The target is the histone acetyltransferase Rv0428c-like SH3 domain-containing protein from Micrococcaceae.

Target sequence: MLNIDDLRPGDRVVLRYRLDQPAPTGHGETLTDALGEIVTVTETSVSVQTRREVVTVKRSRITHAKRVPPPPPRRARRPQQQ

Starting nanobody, numbered sequentially along the chain: QVQLVETGGGLVQPGGSLRLSCTASGYTDYYLASNWVRQAPGKGLEWLSGIDGDDGSIYYVDSVKGRFTISRDNAKNTLYLQMNSLQPDDTAVYFCARSFFFGRPGLMLYWGQGTQVTVSS

The predicted pose of the binder on its target:
Amino acid sequence: MLNIDDLRPGDRVVLRYRLDQPAPTGHGETLTDALGEIVTVTETSVSVQTRREVVTVKRSRITHAKRVPPPPPRRARRPQQQ
Amino acid sequence: QVQLVETGGGLVQPGGSLRLSCTASGYTDYYLASNWVRQAPGKGLEWLSGIDGDDGSIYYVDSVKGRFTISRDNAKNTLYLQMNSLQPDDTAVYFCARSFFFGRPGLMLYWGQGTQVTVSS
Repeated sequence: MLNIDDLRPGDRVVLRYRLDQPAPTGHGETLTDALGEIVTVTETSVSVQTRREVVTVKRSRITHAKRVPPPPPRRARRPQQQ
Repeated sequence: QVQLVETGGGLVQPGGSLRLSCTASGYTDYYLASNWVRQAPGKGLEWLSGIDGDDGSIYYVDSVKGRFTISRDNAKNTLYLQMNSLQPDDTAVYFCARSFFFGRPGLMLYWGQGTQVTVSS
């Protein structure tokens, strides 16, 4: 588990955070995960470049964070020959 | 690409025990949490238990504490759920799943096909 204060631009992370919308199913708050590289850290927010977009999350909404290892190198295993 | 396969389901009498297994194949991302989730007939998904991928901490929902034990064997890429003192309302399809953080069925990245557990006389 990562301390949110240790987050730095360039870190590859996953953040779990609360969404602003009401819970659609009757269980408390709606949560989601964002995986990507931190672009910006401010006193109030963290911005993460995901595969599709930059997601900006208020620090107060982050429930969990961890650093994720870099993606593995391209697969070196040979294709199965028919 | 991770494939998860559950085995060990079946019919058992009330008070009985079963051990479920979930074998992973393909590249295994050790930092992902491992989870057991069930779906009883006509009900939504219920998260039961998980192992955190970073520090190995183990968590259970209150309704199964003391009866169910999660474990894993990394050499076999296999996750287990030992289920004791089974009762009819434990009847469900049981899934293993992987996620960044345990505990939210809607945020699972990979699911197994599920294995049926039926507790009946």

All structures here, and every gain, loss or tie, are computed rather than measured.

The first variant changes Phe101 to Leu in the binder's CDR3, and it ranks worse than the start. Phe101 lies against target Val14, Arg16, His64, Ala65 and Lys66, with a backbone hydrogen bond to Arg16. The leucine version cannot be placed reliably on the target. Leucine is also hydrophobic, so the site may need the broad, flat ring in particular.

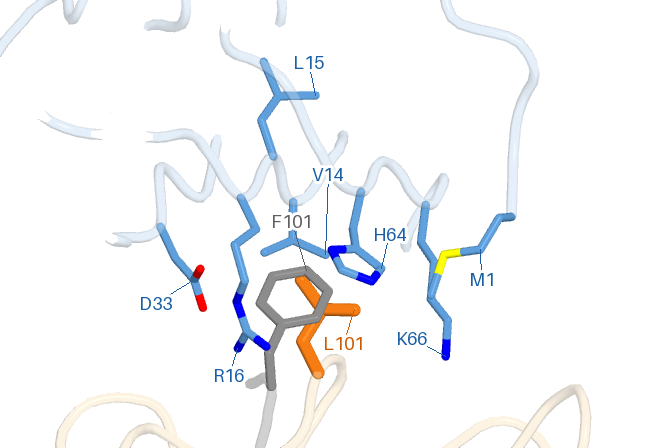
Phe101 to Leu, with the old side chain gray, the new one orange and target residues, including Val14, Arg16 and His64, blue. In every panel, a dashed line is a polar contact in that particular model; the discussion ignores those that don't recur across predictions.

Changing Phe102 to Pro and Gly106 to Asn improves predicted binding, and this variant becomes the current lead. Proline keeps the backbone hydrogen bond from position 102 to target Arg16, so that ring appears dispensable. Asn106 adds a hydrogen bond to target Glu29, where glycine had no stable contact. Either change could be responsible.

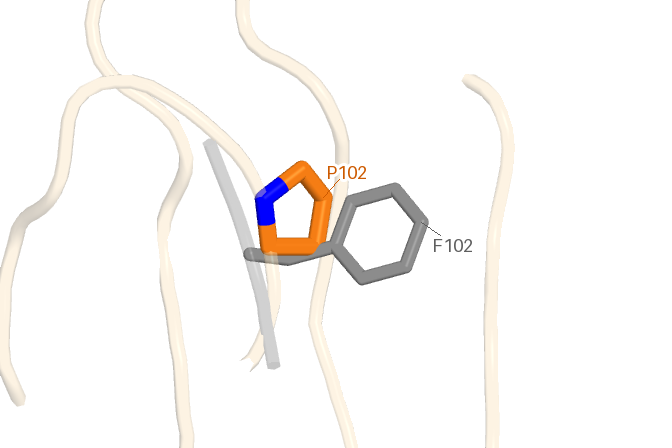
Phe102 to Pro, with no target residue near enough to draw.

The next variant combines Tyr31 to Ile, Arg104 to Ser and Asn106 to Tyr. It ranks better, and all three are carried forward. In CDR1, Ile31 preserves the backbone hydrogen bond to target Lys66 and the packing against Val68 and Pro69. Ser104 gives up most of arginine's contact with target Leu31, while Tyr106 trades the bond to target Glu29 for packing against His27. Binder Tyr27 also loses its hold on target Pro72. The new ring contact may help, but its share is not isolated.

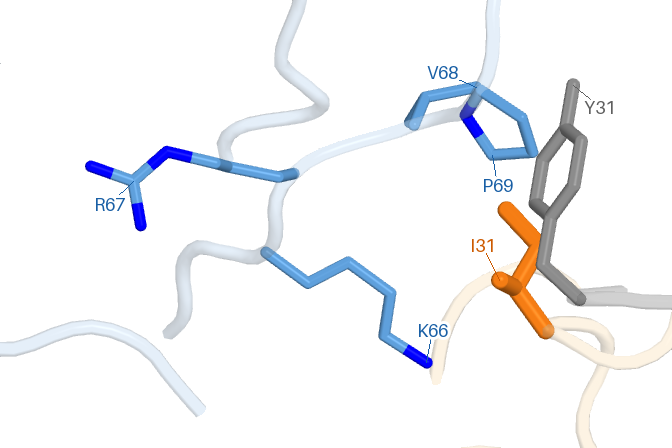
Tyr31 to Ile beside target Lys66, Val68 and Pro69.

With Leu109 to Trp and Tyr110 to Val, predicted binding is essentially unchanged, and neither is kept. Neither original residue touches the target consistently, nor does Val110. Trp109 reaches target Leu35 and binder Phe100 gains packing against target Lys66, but the extra contact brings no evident benefit.

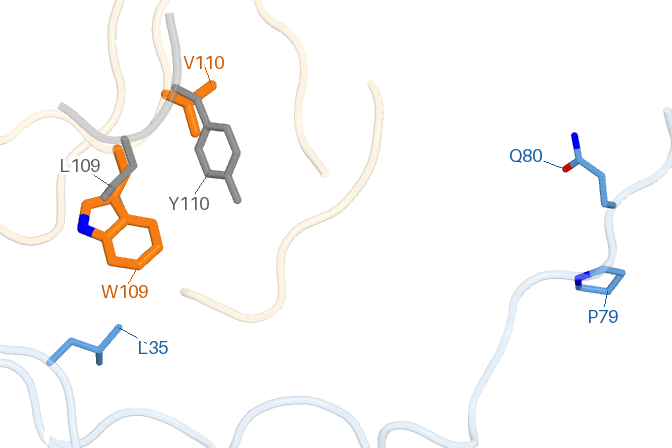
Leu109 to Trp and Tyr110 to Val, with target Leu35, Pro79 and Gln80.

Phe100 to Met together with Tyr106 to His ranks worse. Methionine retains the contact with target Val14 and the backbone bond to Lys66 but loses Leu35. His106 only grazes target His27, and the binder shifts position. Both replacements seem to cover less of the target than the larger aromatic side chains do.

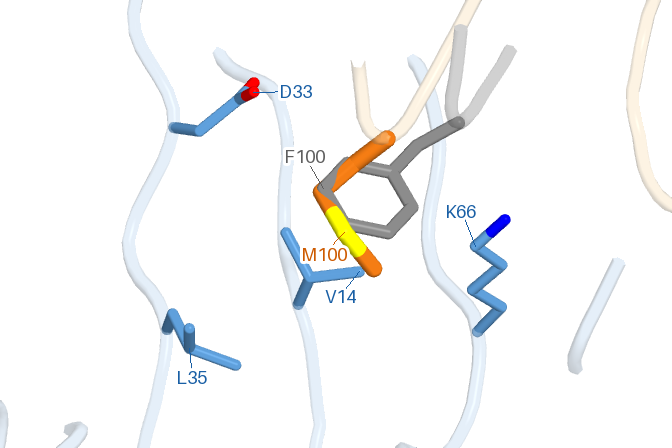
Phe100 to Met among target Val14, Asp33, Leu35 and Lys66.

Phe100 to Arg, on its own, sharply reduces predicted binding. Like methionine, arginine keeps target Val14 and the backbone bond to Lys66 while losing Leu35. Binder Ile31 also loses its backbone bond to target Lys66. A charged, flexible side chain is probably a poor match for this hydrophobic patch, and the disturbance extends to CDR1.

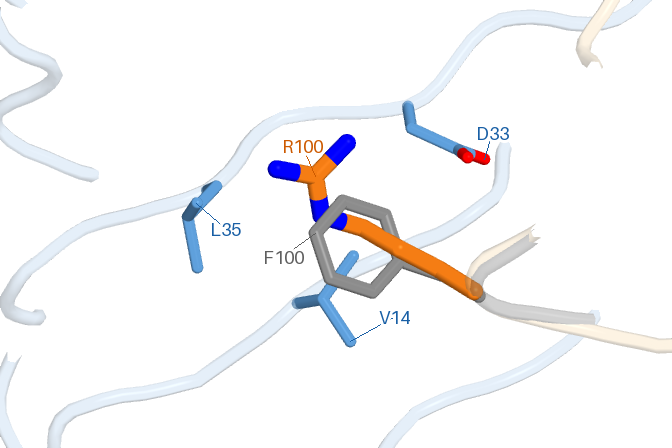
Phe100 to Arg near target Val14, Asp33 and Leu35.

A variant carrying Asp54 to Lys, Phe101 to His and Ser104 to Thr ranks far worse. Its placement is too uncertain for new contacts to be read. In the current lead, Asp54 of CDR2 forms a salt bridge with target Lys66, Phe101 fills its broad site, and Ser104 makes little contact. Charge repulsion at 54 and a more polar ring at 101 are both plausible causes.

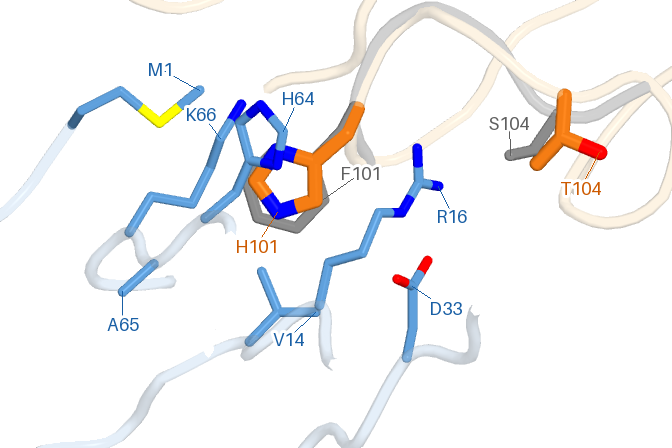
Phe101 to His and Ser104 to Thr, overlaid on the earlier design's pose near target Val14, Arg16 and His64.

Predicted binding is reduced when Ser104 changes to Asp. Both side chains only brush target Arg16 and Leu31, so the contacts do not explain the drop. A negative charge near that arginine is apparently not enough by itself.

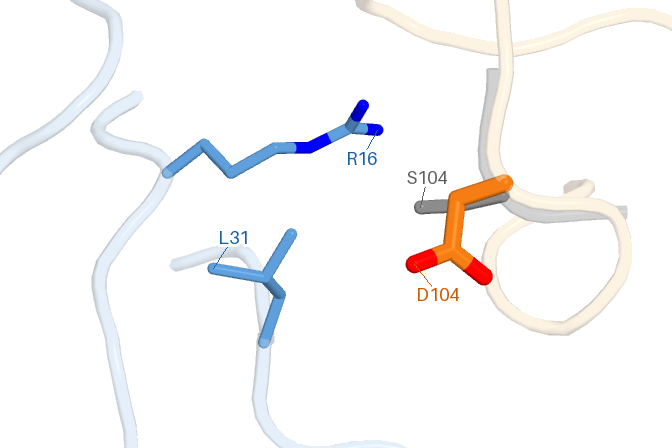
Ser104 to Asp with target Arg16 and Leu31.

Ile31 to Tyr, Ser104 to Tyr and Tyr106 to Gly together rank about level with the current lead, which stays. Position 31 keeps the same contacts. Tyr104 settles against target Leu31, while Gly106 largely releases target His27, which binder Leu45 now contacts. Gains and losses may cancel.

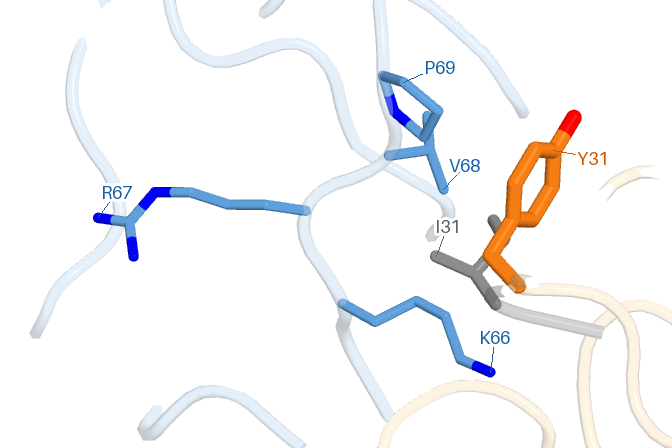
Ile31 to Tyr alongside target Lys66 through Pro69.

Pro102 to Ala leaves predicted binding about the same, and proline is retained. Alanine makes the same backbone hydrogen bond to target Arg16, as phenylalanine did. This position seems to contribute mainly through its backbone.

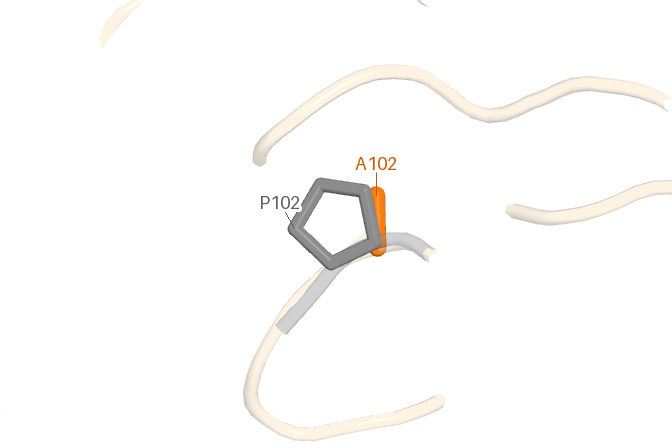
Pro102 to Ala, with no target residue within drawing range.

Combining Asp29 to Thr, Phe101 to Met and Pro102 to Ala greatly reduces predicted binding. Thr29 rests against target Pro72, whereas aspartate only skimmed Pro69, and Ala102 keeps its backbone bond. Met101 holds most of phenylalanine's contacts but loses target Ala65. Since Ala102 alone is neutral, suspicion falls on the other two changes, especially the loss of the ring.

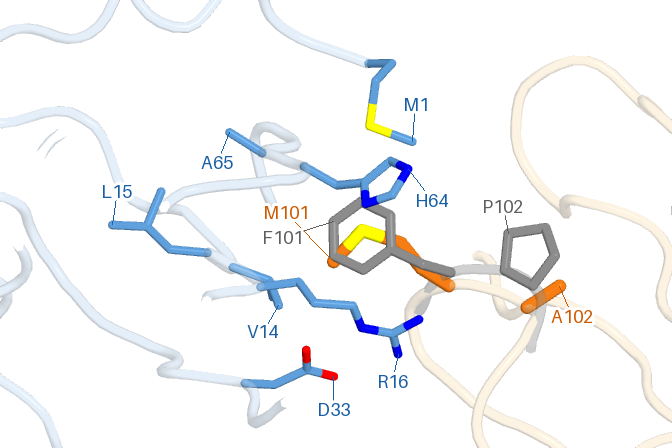
Phe101 to Met and Pro102 to Ala, with target Val14, Arg16, His64 and Ala65.

Tyr27 to Gly paired with Phe101 to Met ranks far worse. Glycine removes only faint contacts with target Pro72 and Arg77. Met101 again misses target Ala65, and binder Ile31 loses its backbone bond to target Lys66. Methionine is common to both of these large drops, although it is never tested alone.

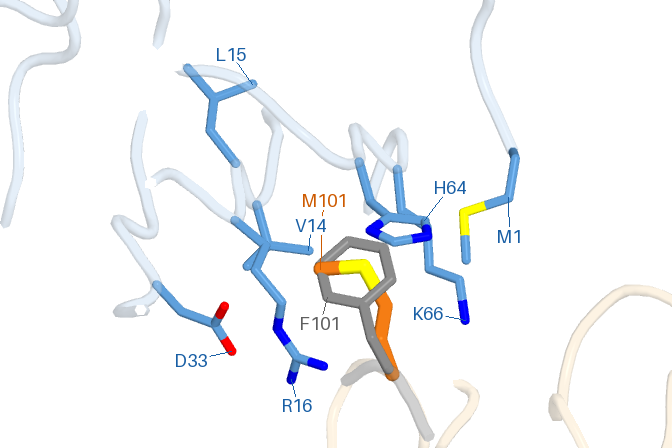
Phe101 to Met beside target Val14, Arg16, His64 and Lys66.

After Gly103 to Ala, Tyr106 to Phe and Leu107 to Val, predicted binding is much reduced. In the current lead, Gly103 lightly touches target Arg16, Tyr106 meets target His27, and Leu107 lies against target Leu31 and Thr32. The variant has no dependable modelled position, so the cause remains open. Changes that each look conservative can be costly together.

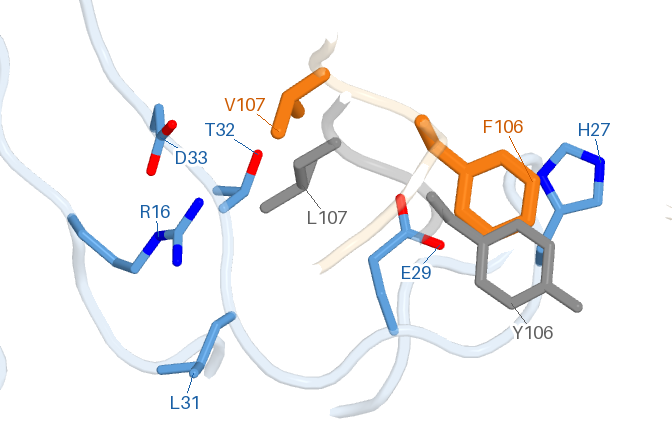
Leu107 to Val and Tyr106 to Phe near target His27, Leu31 and Thr32.

Ser104 to Glu ranks better and becomes the current lead. Glutamate packs against target Arg16 and Leu31, which serine hardly reached. Aspartate has the same charge and ranks worse, so the extra methylene probably supplies the needed reach. Attraction to the arginine may contribute, though no salt bridge is seen.

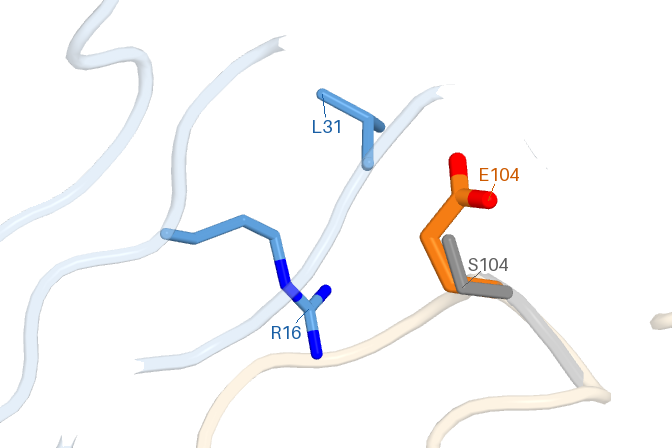
Ser104 to Glu with target Arg16 and Leu31.

Tyr27 to Leu, Asp29 to Asn and Leu107 to Met jointly cause a large reduction in predicted binding. Position 27 has no lasting contact either way. Asn29 exchanges packing against target Pro72 for a hydrogen bond to the backbone of Pro70, and Met107 adds target Asp33 to leucine's contacts. Meanwhile, binder Tyr30 stops packing against target Arg12. The lost CDR1 packing may outweigh the additions.

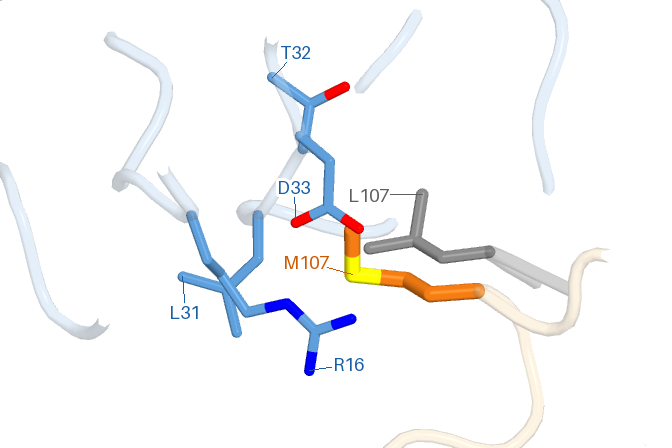
Leu107 to Met beside target Leu31, Thr32 and Asp33.

The single change Asp29 to Ser ranks worse. Serine leaves target Pro72 and only skims Pro69, and binder Tyr30 again loses its packing against target Arg12. This suggests that Asp29 helps position its neighbor as well as touching the target itself.

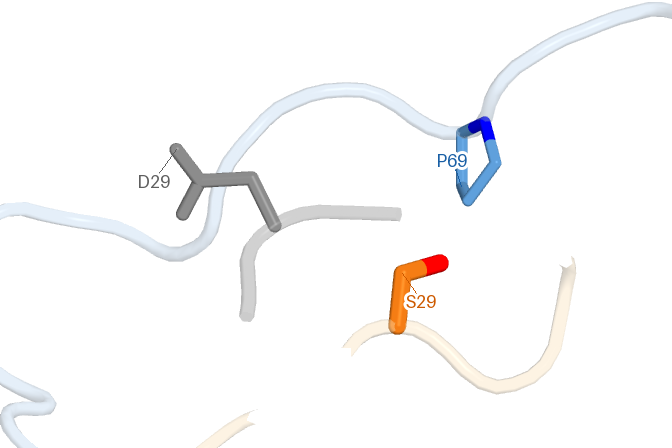
Asp29 to Ser near target Pro69, with the old binder overlaid on the new pose.

With Ile31 to Met, Phe101 to Ile and Leu107 to Lys, the variant ranks far worse. Met31 loses the backbone bond to target Lys66, and Ile101 misses target Ala65. Lys107 leaves target Leu31, instead hydrogen bonding to Thr32 and touching Asp33. Binder Tyr30 gives up target Arg12 and Leu35 for Pro69. A new salt bridge from binder Asp52 to target Lys66 and contact between binder Phe100 and target Val68 do not compensate.

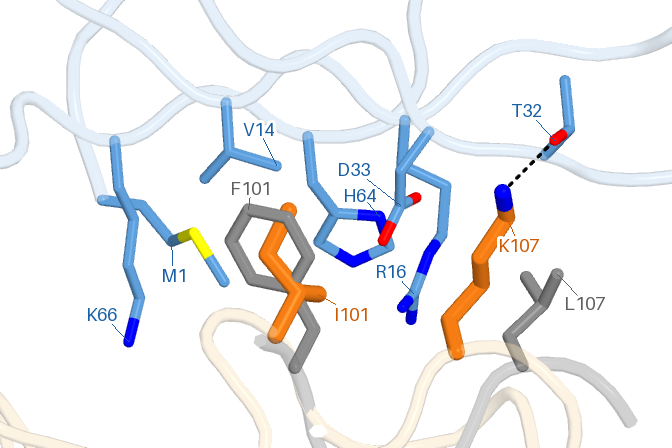
Phe101 to Ile and Leu107 to Lys among target Val14, Arg16, Thr32, Asp33 and His64.

Asp54 to Leu plus Tyr106 to Gly reduces predicted binding. Leucine lies against target Lys66 and Pro69 but cannot form the salt bridge, and glycine keeps only a trace of contact with target His27 and Glu29. Binder Tyr30 also loses its hydrogen bond and packing with target Arg12. Any of these losses could matter.

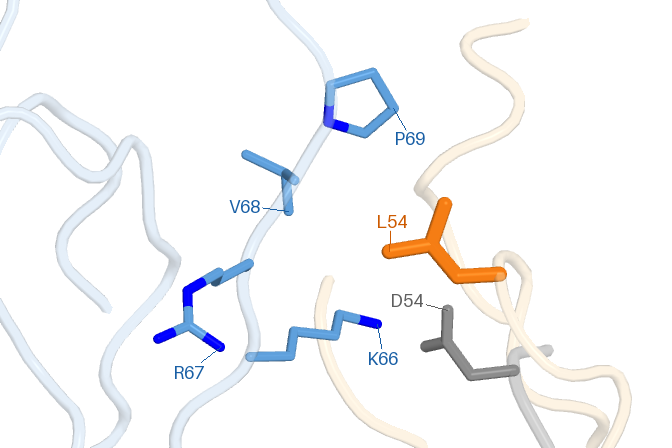
Asp54 to Leu alongside target Lys66 through Pro69.

Gly103 to His with Tyr106 to Gly ranks far worse. The light touch on target Arg16 and the packing against target His27 both disappear. Other variants with Gly106 suffer less, which hints that the loop needs glycine's small size or flexibility at 103, though the backgrounds differ.

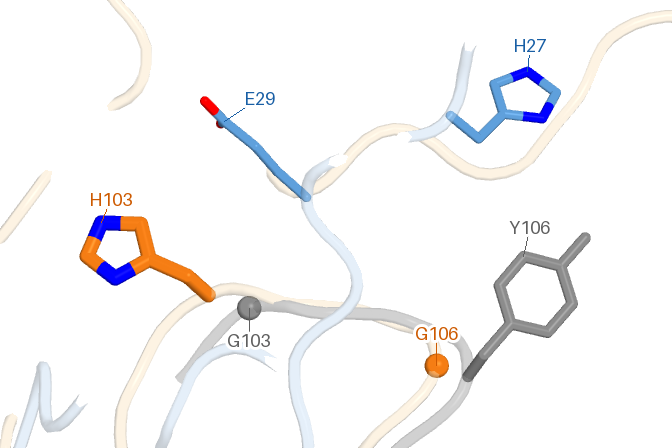
Tyr106 to Gly and Gly103 to His, with target His27 and Glu29.

The best design overall is the Ser104 to Glu variant, which ranks far better than the start and has a confidently predicted interface. Relative to the start, it carries Tyr31 to Ile, Phe102 to Pro, Arg104 to Glu and Gly106 to Tyr.

Final sequence: QVQLVETGGGLVQPGGSLRLSCTASGYTDYILASNWVRQAPGKGLEWLSGIDGDDGSIYYVDSVKGRFTISRDNAKNTLYLQMNSLQPDDTAVYFCARSFFPGEPYLMLYWGQGTQVTVSS

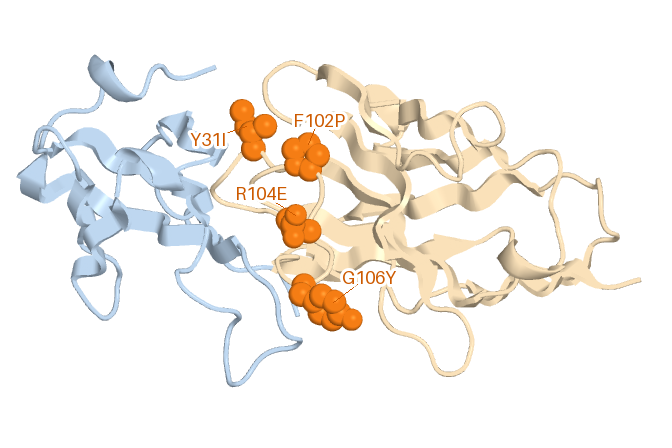
The whole final complex, with the target pale blue, the binder pale orange and side chains that differ from the start as orange spheres.

The predictions favor a binder whose CDR3 lays two hydrophobic aromatic rings on the target's strands: Phe100 against target Val14 and Asp33, and Phe101 across target Val14, Arg16 and His64 through Lys66. Backbone hydrogen bonds tie binder positions 31 and 100 to target Lys66, and 101 and 102 to target Arg16. Position 102 accepts proline or alanine, and 31 makes its bond with isoleucine or tyrosine.

Around this core, the predictions favor glutamate at 104, long enough to reach target Arg16 and Leu31, and Asp29 against target Pro72, with binder Tyr30 held on target Arg12. With less certainty, because the evidence comes from combined changes, they also favor an acid at 54 facing target Lys66, glycine at 103, tyrosine at 106 against target His27, and leucine at 107 against target Leu31 and Thr32. They disfavor replacing either phenylalanine, especially putting arginine at 100, as well as aspartate at 104 and changes that gain peripheral contacts at the expense of the CDR1 contacts.